# Redesigning a nanobody against a bacterial YciI family protein

A methionine sits in a loop of this bacterial YciI family protein, offering a flexible, sulfur-bearing side chain to a binding partner. The site around it also takes in a helix and the edge of a sheet.

Target sequence: MQFMLLIHGDERISNAATPPDATVMSPAYTAYNAALVKSGAMIAGSRLRPTSDATSVRIRNGRTEVLNGPYAETKEQFGGYYLIEAPDLDAAMDWATKCPATQTGTIEVRPVVAN

Starting nanobody: QVQLVESGGGLVQAGGTLKLSCAASGSTSSIYNMAWYRQAPGKQRELVASIFSTGEINYADSVKGRFTISKDNAENTLYLRMNSLKPEDTAVYYCKAITLRDYRWRAYWGQGTQVTVSS

The predicted pose of the binder on its target:
């Protein structure tokens, strides 16, 4: 089964610890990513740029509406994700709890619709 | 983008030896890990061996001591030397690469090569 690990956090804290333009990952993330790859669970993942780089779009009554910034204004912002292969939700939750992001933010674990 | 092409599969008698190759092309400088997987008929795909860009190597318990993974970094070619082959090693063998670039992770797969071990 595939699961999304949706990483939410206070980007003031995240950007201070690891700037978005940094070329080197933290030791904790380095170890976590190696564990994901070694287990075969890693499918994809990415860190997102800051919410100041976001643009939102929608169509209402035939009109395109564009907003600079993120769609949702929240205490914790969506900042990255993993797509993982795990046998069940318990295994996916185990990966989520090991992620360094749980110390400063929240990971939403969401099953991907099966093919 | 990374493309993977496996070769070296075939029919071999039990106890025999084969060497699989996987040529990687494209954006190969971002390769973080390469691995061999196999899938026997009616079974799930399983990890056989992997090698990290750091040189760390991992094997499945079922192949330890019989199989050797290696990578030629100059040619971007992954190898699997399979010794003491058994009928249960019969499978399609797939090459996998994981890339990392600017916090972006992606997995790529080859098309596979058939290995058949006769008793």
């Amino acid at each position: 089964m595939q699961f999304m690990l949706l990483i939410h956090g206070d980007e003031r804290i995240s950007n201070a610890a690891t700037p978005p333009d940094a070329t080197v990952m933290s030791p904790a993330y380095t170890a976590y990513n190696a564990a994901l790859v070694k287990s075969g669970a890693m499918i994809a993942g990415s860190r997102l740029r800051p919410t100041s780089d976001a643009t939102s779009v929608r169509i209402r009554n035939g009109r395109t509406e564009v907003l600079n910034g993120p769609y949702a204004e929240t205490k914790e912002q969506f900042g990255g994700y993993y797509l993982i292969e795990a046998p069940d939700l318990d295994a996916a939750m185990d990966w989520a709890t090991k992620c360094p992001a749980t110390q400063t933010g929240t990971i939403e674990v969401r099953p991907v619709v099966a093919n | 983008q990374v493309q993977l092409v496996e070769s070296g599969g075939g029919l071999v008698q039990a106890g025999g030896t084969l060497k699989l190759s996987c040529a990687a092309s494209g954006s190969t400088s971002s390769i973080y890990n390469m691995a061999w997987y196999r899938q026997a008929p009616g079974k799930q795909r399983e990890l056989v061996a992997s090698i990290f860009s750091t040189g760390e190597i991992n094997y499945a318990d079922s192949v330890k001591g019989r199989f050797t993974i290696s990578k030629d970094n100059a040619e971007n070619t992954l190898y699997l030397r399979m010794n003491s082959l058994k009928p249960e090693d019969t499978a399609v063998y797939y090459c996998k690469a994981i890339t990392l670039r600017d916090y972006r992770w992606r997995a790529y797969w080859g098309q596979g090569t058939q290995v058949t071990v006769s008793s």

All structures and outcomes here were model predictions, and experiments might show otherwise. Residues are numbered sequentially along each chain, without an antibody numbering scheme. Each variant was built on and compared with the template, the best design up to that point.

## 1. Y32R/L100E

If tested, Y32R/L100E would be expected to come out behind the starting template. The binder's Tyr32, in CDR1, had rested against Val37 of the target helix, and its Leu100, in CDR3, against Met25 of the target loop. The variant could not be docked with confidence. Both replacements put charges beside nonpolar groups, so either could have been responsible.

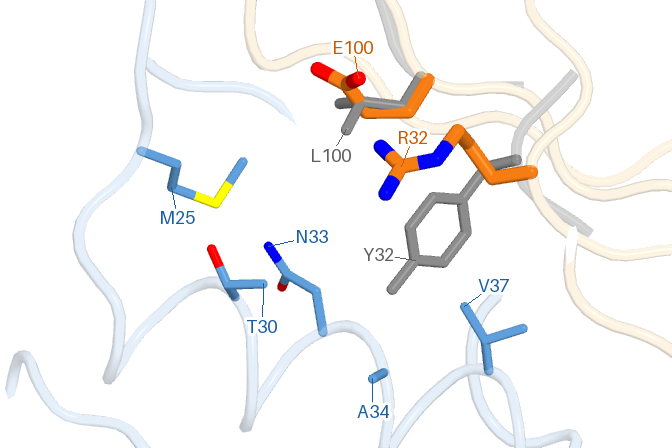
Y32R/L100E near target Met25 and Val37, with old side chains in gray, new ones in orange and target residues in blue. The close-ups each come from a single predicted structure, whose polar contacts are dashed; some don't hold up in repeat predictions, and the text doesn't count them.

## 2. E56F/R104Y

With E56F/R104Y, predicted binding went down sharply. The binder's Glu56, in CDR2, had only grazed target Lys38, and its Arg104, in CDR3, had done little more at target Gly45 and Ser46. Exchanging both charges for aromatic rings left no reliable pose. Such light contacts did not explain so large a loss.

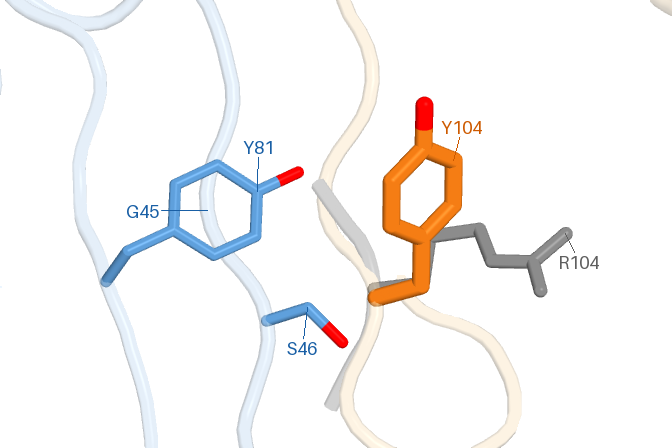
R104Y near target Gly45, Ser46 and Tyr81.

## 3. F52R/L100F

Once F52R/L100F was made, the modelled interaction was severely undermined. The binder's Phe52, in CDR2, had covered Ala34, Val37 and Lys38 on the target helix, while Leu100 met target Met25. No convincing complex emerged. Arginine plausibly suited neither the nonpolar patch nor the positive lysine, though this pair alone could not separate the two effects.

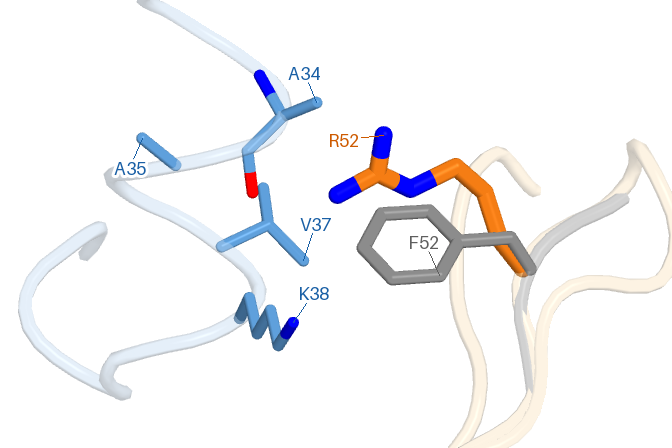
F52R, with the variant laid onto the earlier design's pose, near target Ala34, Val37 and Lys38.

## 4. Y103M

Think of Y103M as roughly neutral for predicted binding, so the template stayed. The binder's Tyr103, in CDR3, had hydrogen-bonded to the backbone of target Ala22 and leaned on Met25 and Arg47. Methionine gave up that bond but packed against all three and kept the backbone-to-backbone bond with Arg47. Elsewhere, binder Lys96 gained a hydrogen bond to the backbone of target Met42, and Leu100 lost its packing on Met25. The gains and losses apparently balanced.

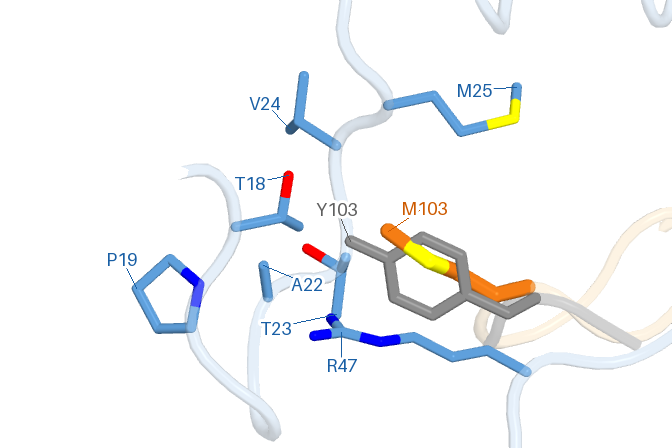
Y103M among target Ala22, Met25 and Arg47.

## 5. F52I/L100P

The summary for F52I/L100P was a large predicted setback. No dependable pose survived the loss of the binder's Phe52 from the target helix and Leu100 from target Met25. Both new residues were nonpolar, so shape may have mattered: isoleucine lacks a broad ring, and proline constrains a loop's backbone.

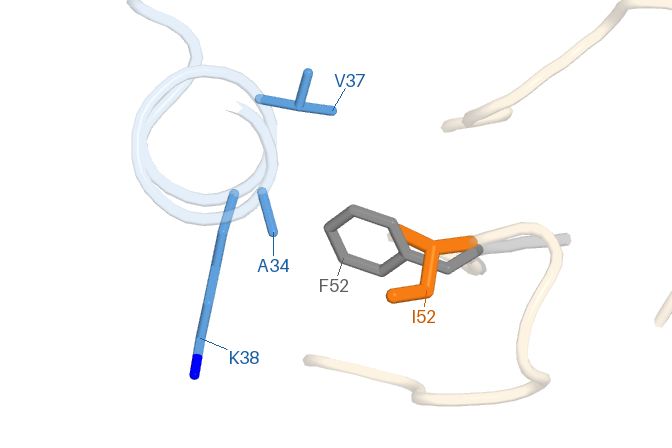
F52I, with the variant laid onto the earlier design's pose, near target Ala34, Val37 and Lys38.

## 6. L100F

Introduced alone, L100F was a large improvement in predicted binding and became the template. The binder's Phe100 packed against target Met25 as leucine had, while Tyr103 withdrew from that methionine. Aromatic rings often pair well with methionine's sulfur, which may account for a gain that came without new partners. The result also pointed to F52R as the liability in variant 3.

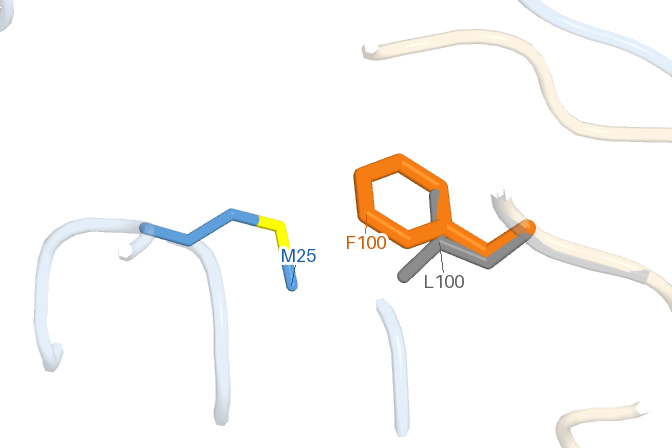
L100F beside target Met25.

## 7. Y103G

If tested, Y103G should fall behind the new template. The binder's Tyr103 had hydrogen-bonded to the backbones of target Ala22 and Arg47 and packed against Arg47. Glycine replaced all this with a backbone bond to target Ser46. Since methionine had been tolerated, the position seemed to need a substantial side chain, though not necessarily a ring.

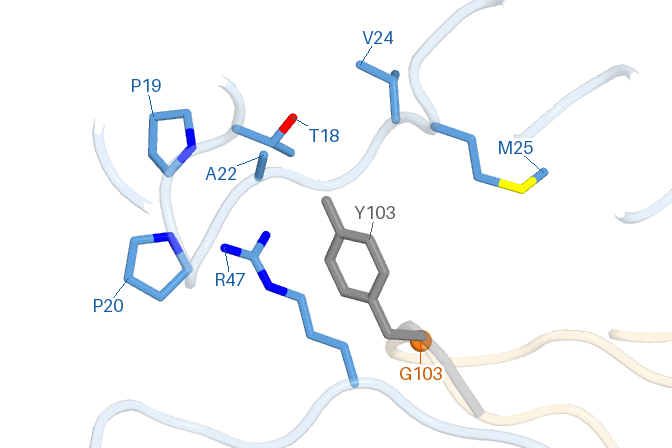
Y103G near target Ala22, Met25 and Arg47.

## 8. Y32P/R106K

Computed binding dropped steeply with Y32P/R106K. The binder's Tyr32 had lain against target Val37, and its Arg106, in CDR3, had hydrogen-bonded to the backbone of target Gly45. The variant found no trustworthy placement. Lysine kept the positive charge, whereas proline removed a ring and could have distorted CDR1, but neither replacement was tried alone.

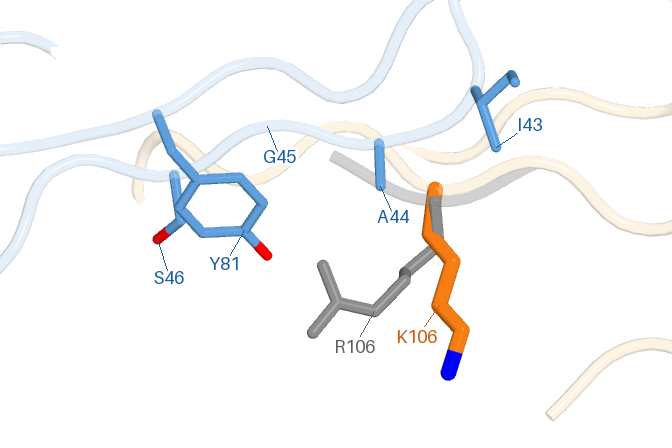
R106K near target Ile43, Ala44 and Gly45.

## 9. N33L/R104E

Once N33L/R104E was made, the predicted interaction was greatly weakened, and the pose became uncertain. The binder's Asn33, in CDR1, had packed against target Val37, while Arg104 skimmed target Gly45 and Ser46. Leucine beside valine looked chemically reasonable, so the contacts offered little explanation. As in variant 2, Arg104 had been removed, hinting at a role beyond its direct contacts.

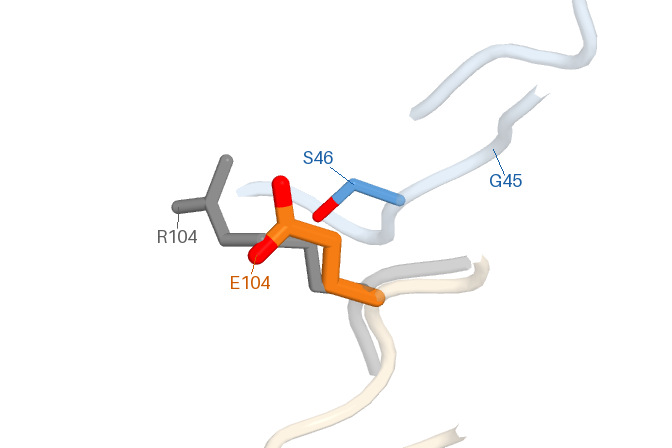
R104E near target Gly45 and Ser46.

## 10. Y103V/W105I

Y103V/W105I amounted to a major downgrade in modelled binding. The binder's Trp105, in CDR3, had nestled among target Met25, Asn33, Met42, Ala44 and Gly45, with a backbone-to-backbone bond to Gly45. Tyr103 had made a similar bond to target Arg47. No credible pose remained, perhaps because two smaller, branched side chains could not fill the space left by the rings.

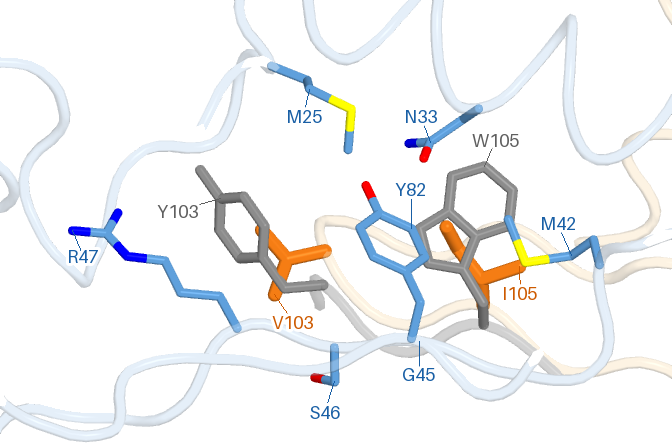
Y103V/W105I among target Met25, Asn33, Met42, Gly45 and Arg47.

## 11. N33Y/R106Q

In summary, N33Y/R106Q was a predicted improvement, and both replacements joined Phe100 in the template. The binder's Tyr33 kept asparagine's contact with target Val37, now with a broader surface. Gln106 lost arginine's bond to the target Gly45 backbone and merely brushed Ile43 and Ala44.

Nearby, binder Glu56 formed a salt bridge with target Lys38, and Trp105 picked up Val37. In exchange, binder Asn58 let go of Lys38, and Phe52 of Ala34. The rearrangement on the helix may have supplied the gain, but neither replacement could be credited alone.

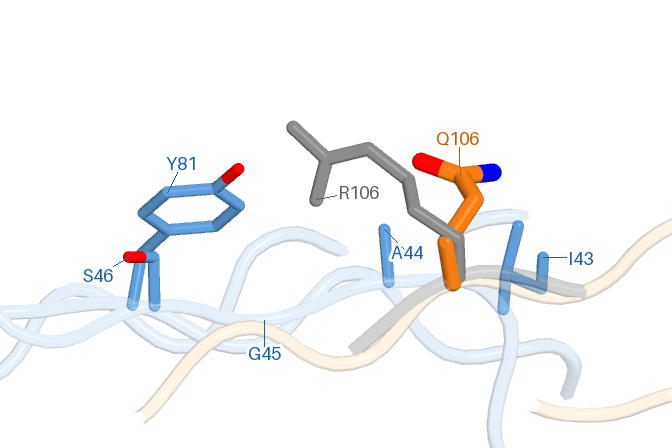
R106Q near target Ile43, Ala44 and Gly45.

## 12. F52Q/A107K

Introduced into this template, F52Q/A107K was a severe setback for predicted binding. The binder's Phe52 had lain across target Val37 and Lys38. Its Ala107, in CDR3, had packed against target Ile43 and paired with it backbone to backbone. The variant could not be placed reliably. Glutamine may have been too polar for the helix patch, or lysine too bulky for the strand edge.

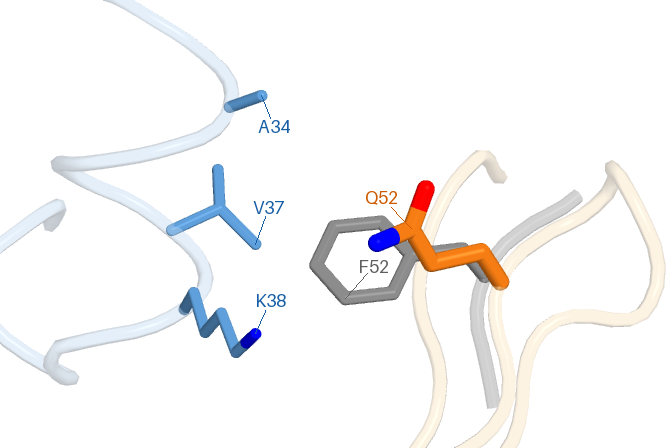
F52Q, with the variant laid onto the earlier design's pose, near target Ala34, Val37 and Lys38.

## 13. W105N

If tested, W105N would be expected to finish far behind the template. The binder's Trp105 had spanned the target's loop, helix and strand, touching Met25, Asn33, Val37, Met42, Ala44 and Gly45. With asparagine, no well-defined complex was found. This lone replacement suggested that the large indole ring was an anchor, consistent with variant 10.

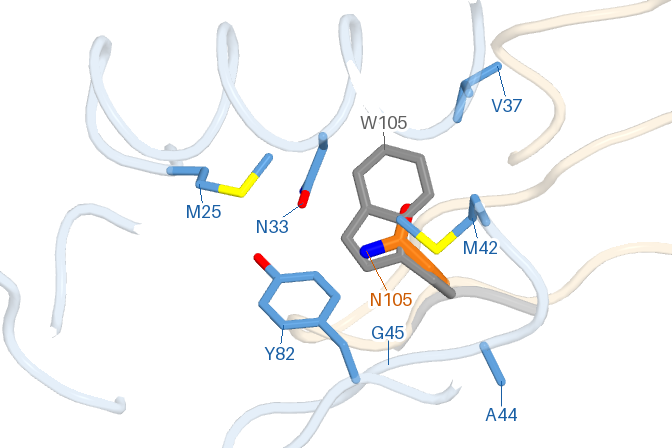
W105N among target Met25, Asn33, Val37, Met42, Ala44 and Gly45.

## 14. F100M

Predicted binding fell a long way with F100M. The binder's Phe100 had packed against target Met25, whereas methionine held no stable contact with the target. Being nonpolar was evidently not enough, and the flexible chain may have settled less readily than a rigid ring.

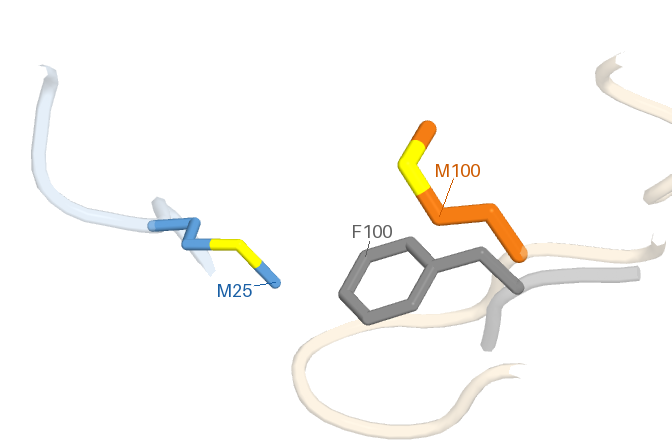
F100M beside target Met25.

## 15. E56R/F100N

Once E56R/F100N was made, the computed interaction was undermined. The binder's Arg56 turned the salt bridge with target Lys38 into a close meeting of positive charges, and Asn100 scarcely reached target Met25. Binder Trp105 also lost its packing on target Ala44 and Gly45, and Tyr103 traded its backbone pairing with target Arg47 for a different hydrogen bond to it. Both replacements plausibly hurt, though the contacts did not explain why the loss was milder than with F100M.

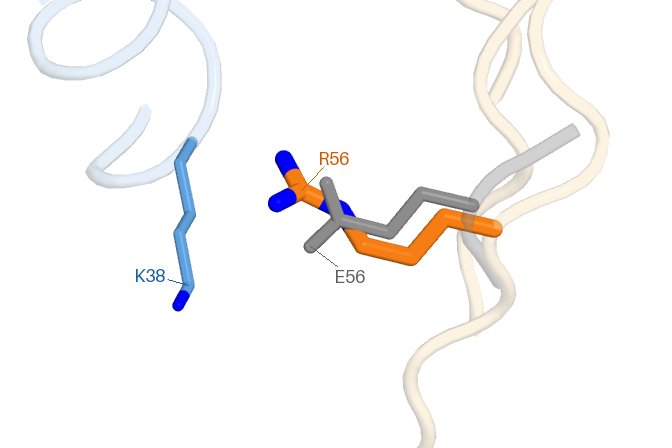
E56R beside target Lys38.

## 16. F52L/Y103M

Think of F52L/Y103M as a downgrade to predicted binding. The binder's Leu52 made only glancing contact with target Val37 and Lys38, where phenylalanine had packed. Met103 lost the hydrogen bond to target Ala22 but spread along Ala22 to Met25, retained Arg47 and added a backbone bond to Ser46, which binder Arg104 now also packed against. Because Y103M had been neutral on an earlier template, F52L was the likelier cause.

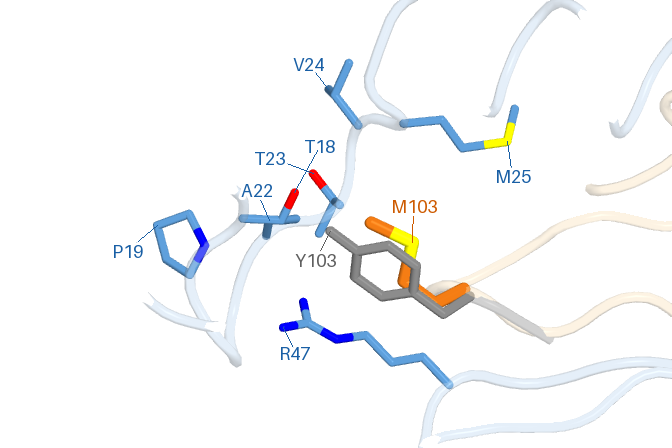
Y103M beside target Ala22, Thr23, Val24, Met25 and Arg47.

## 17. I98V/Q106L

The summary for I98V/Q106L was a predicted setback. The binder's Ile98, in CDR3, had bridged target Val37 and Met42, while the shorter valine reached only Val37. Leu106 remained as marginal as glutamine at target Ile43 and Ala44. The lost Met42 contact was the simplest explanation, although the two effects were not separated.

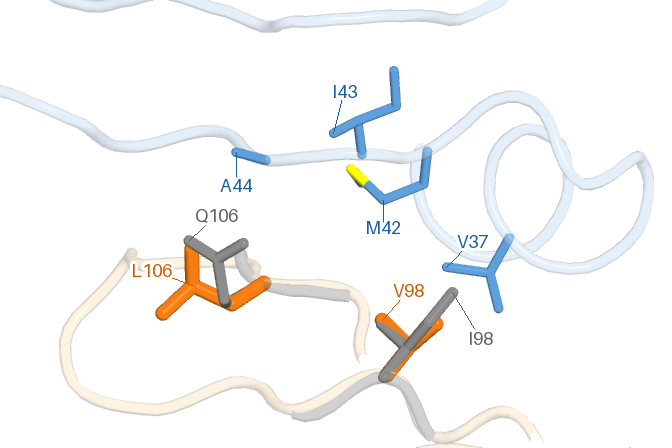
I98V/Q106L near target Val37, Met42, Ile43 and Ala44.

## The final design and what the target wants

The best design was variant 11, carrying N33Y/L100F/R106Q. It had a confidently modelled interface and was predicted to bind far better than the starting nanobody.

Final nanobody: QVQLVESGGGLVQAGGTLKLSCAASGSTSSIYYMAWYRQAPGKQRELVASIFSTGEINYADSVKGRFTISKDNAENTLYLRMNSLKPEDTAVYYCKAITFRDYRWQAYWGQGTQVTVSS

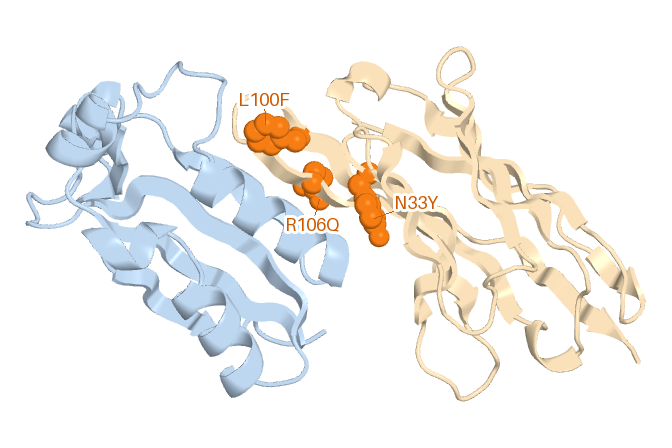
The whole final complex, with the target in pale blue, the binder in pale orange and side chains that differ from the start as orange spheres.

The predictions favored a largely aromatic binder surface. Trp105 filled the space among target Met25, Val37 and Met42, and Phe100 was the best partner tried for Met25. The binder's Tyr32, Tyr33, Phe52 and Ile98 surrounded target Val37, with Ile98 long enough to reach Met42 as well.

They also favored an acidic residue at binder position 56, facing target Lys38, and backbone pairing of binder positions 103, 105 and 107 with target Arg47, Gly45 and Ile43. Position 103 accepted tyrosine or methionine but fared worse as glycine, while position 106 did not require arginine.

The changes to avoid, by these predictions, were shrinking Trp105, replacing Phe52 or Phe100, and putting charges against the nonpolar patch or a positive charge beside target Lys38. Tyr32, Arg104 and Ala107 also seemed best retained, though they were only ever replaced in pairs with other positions.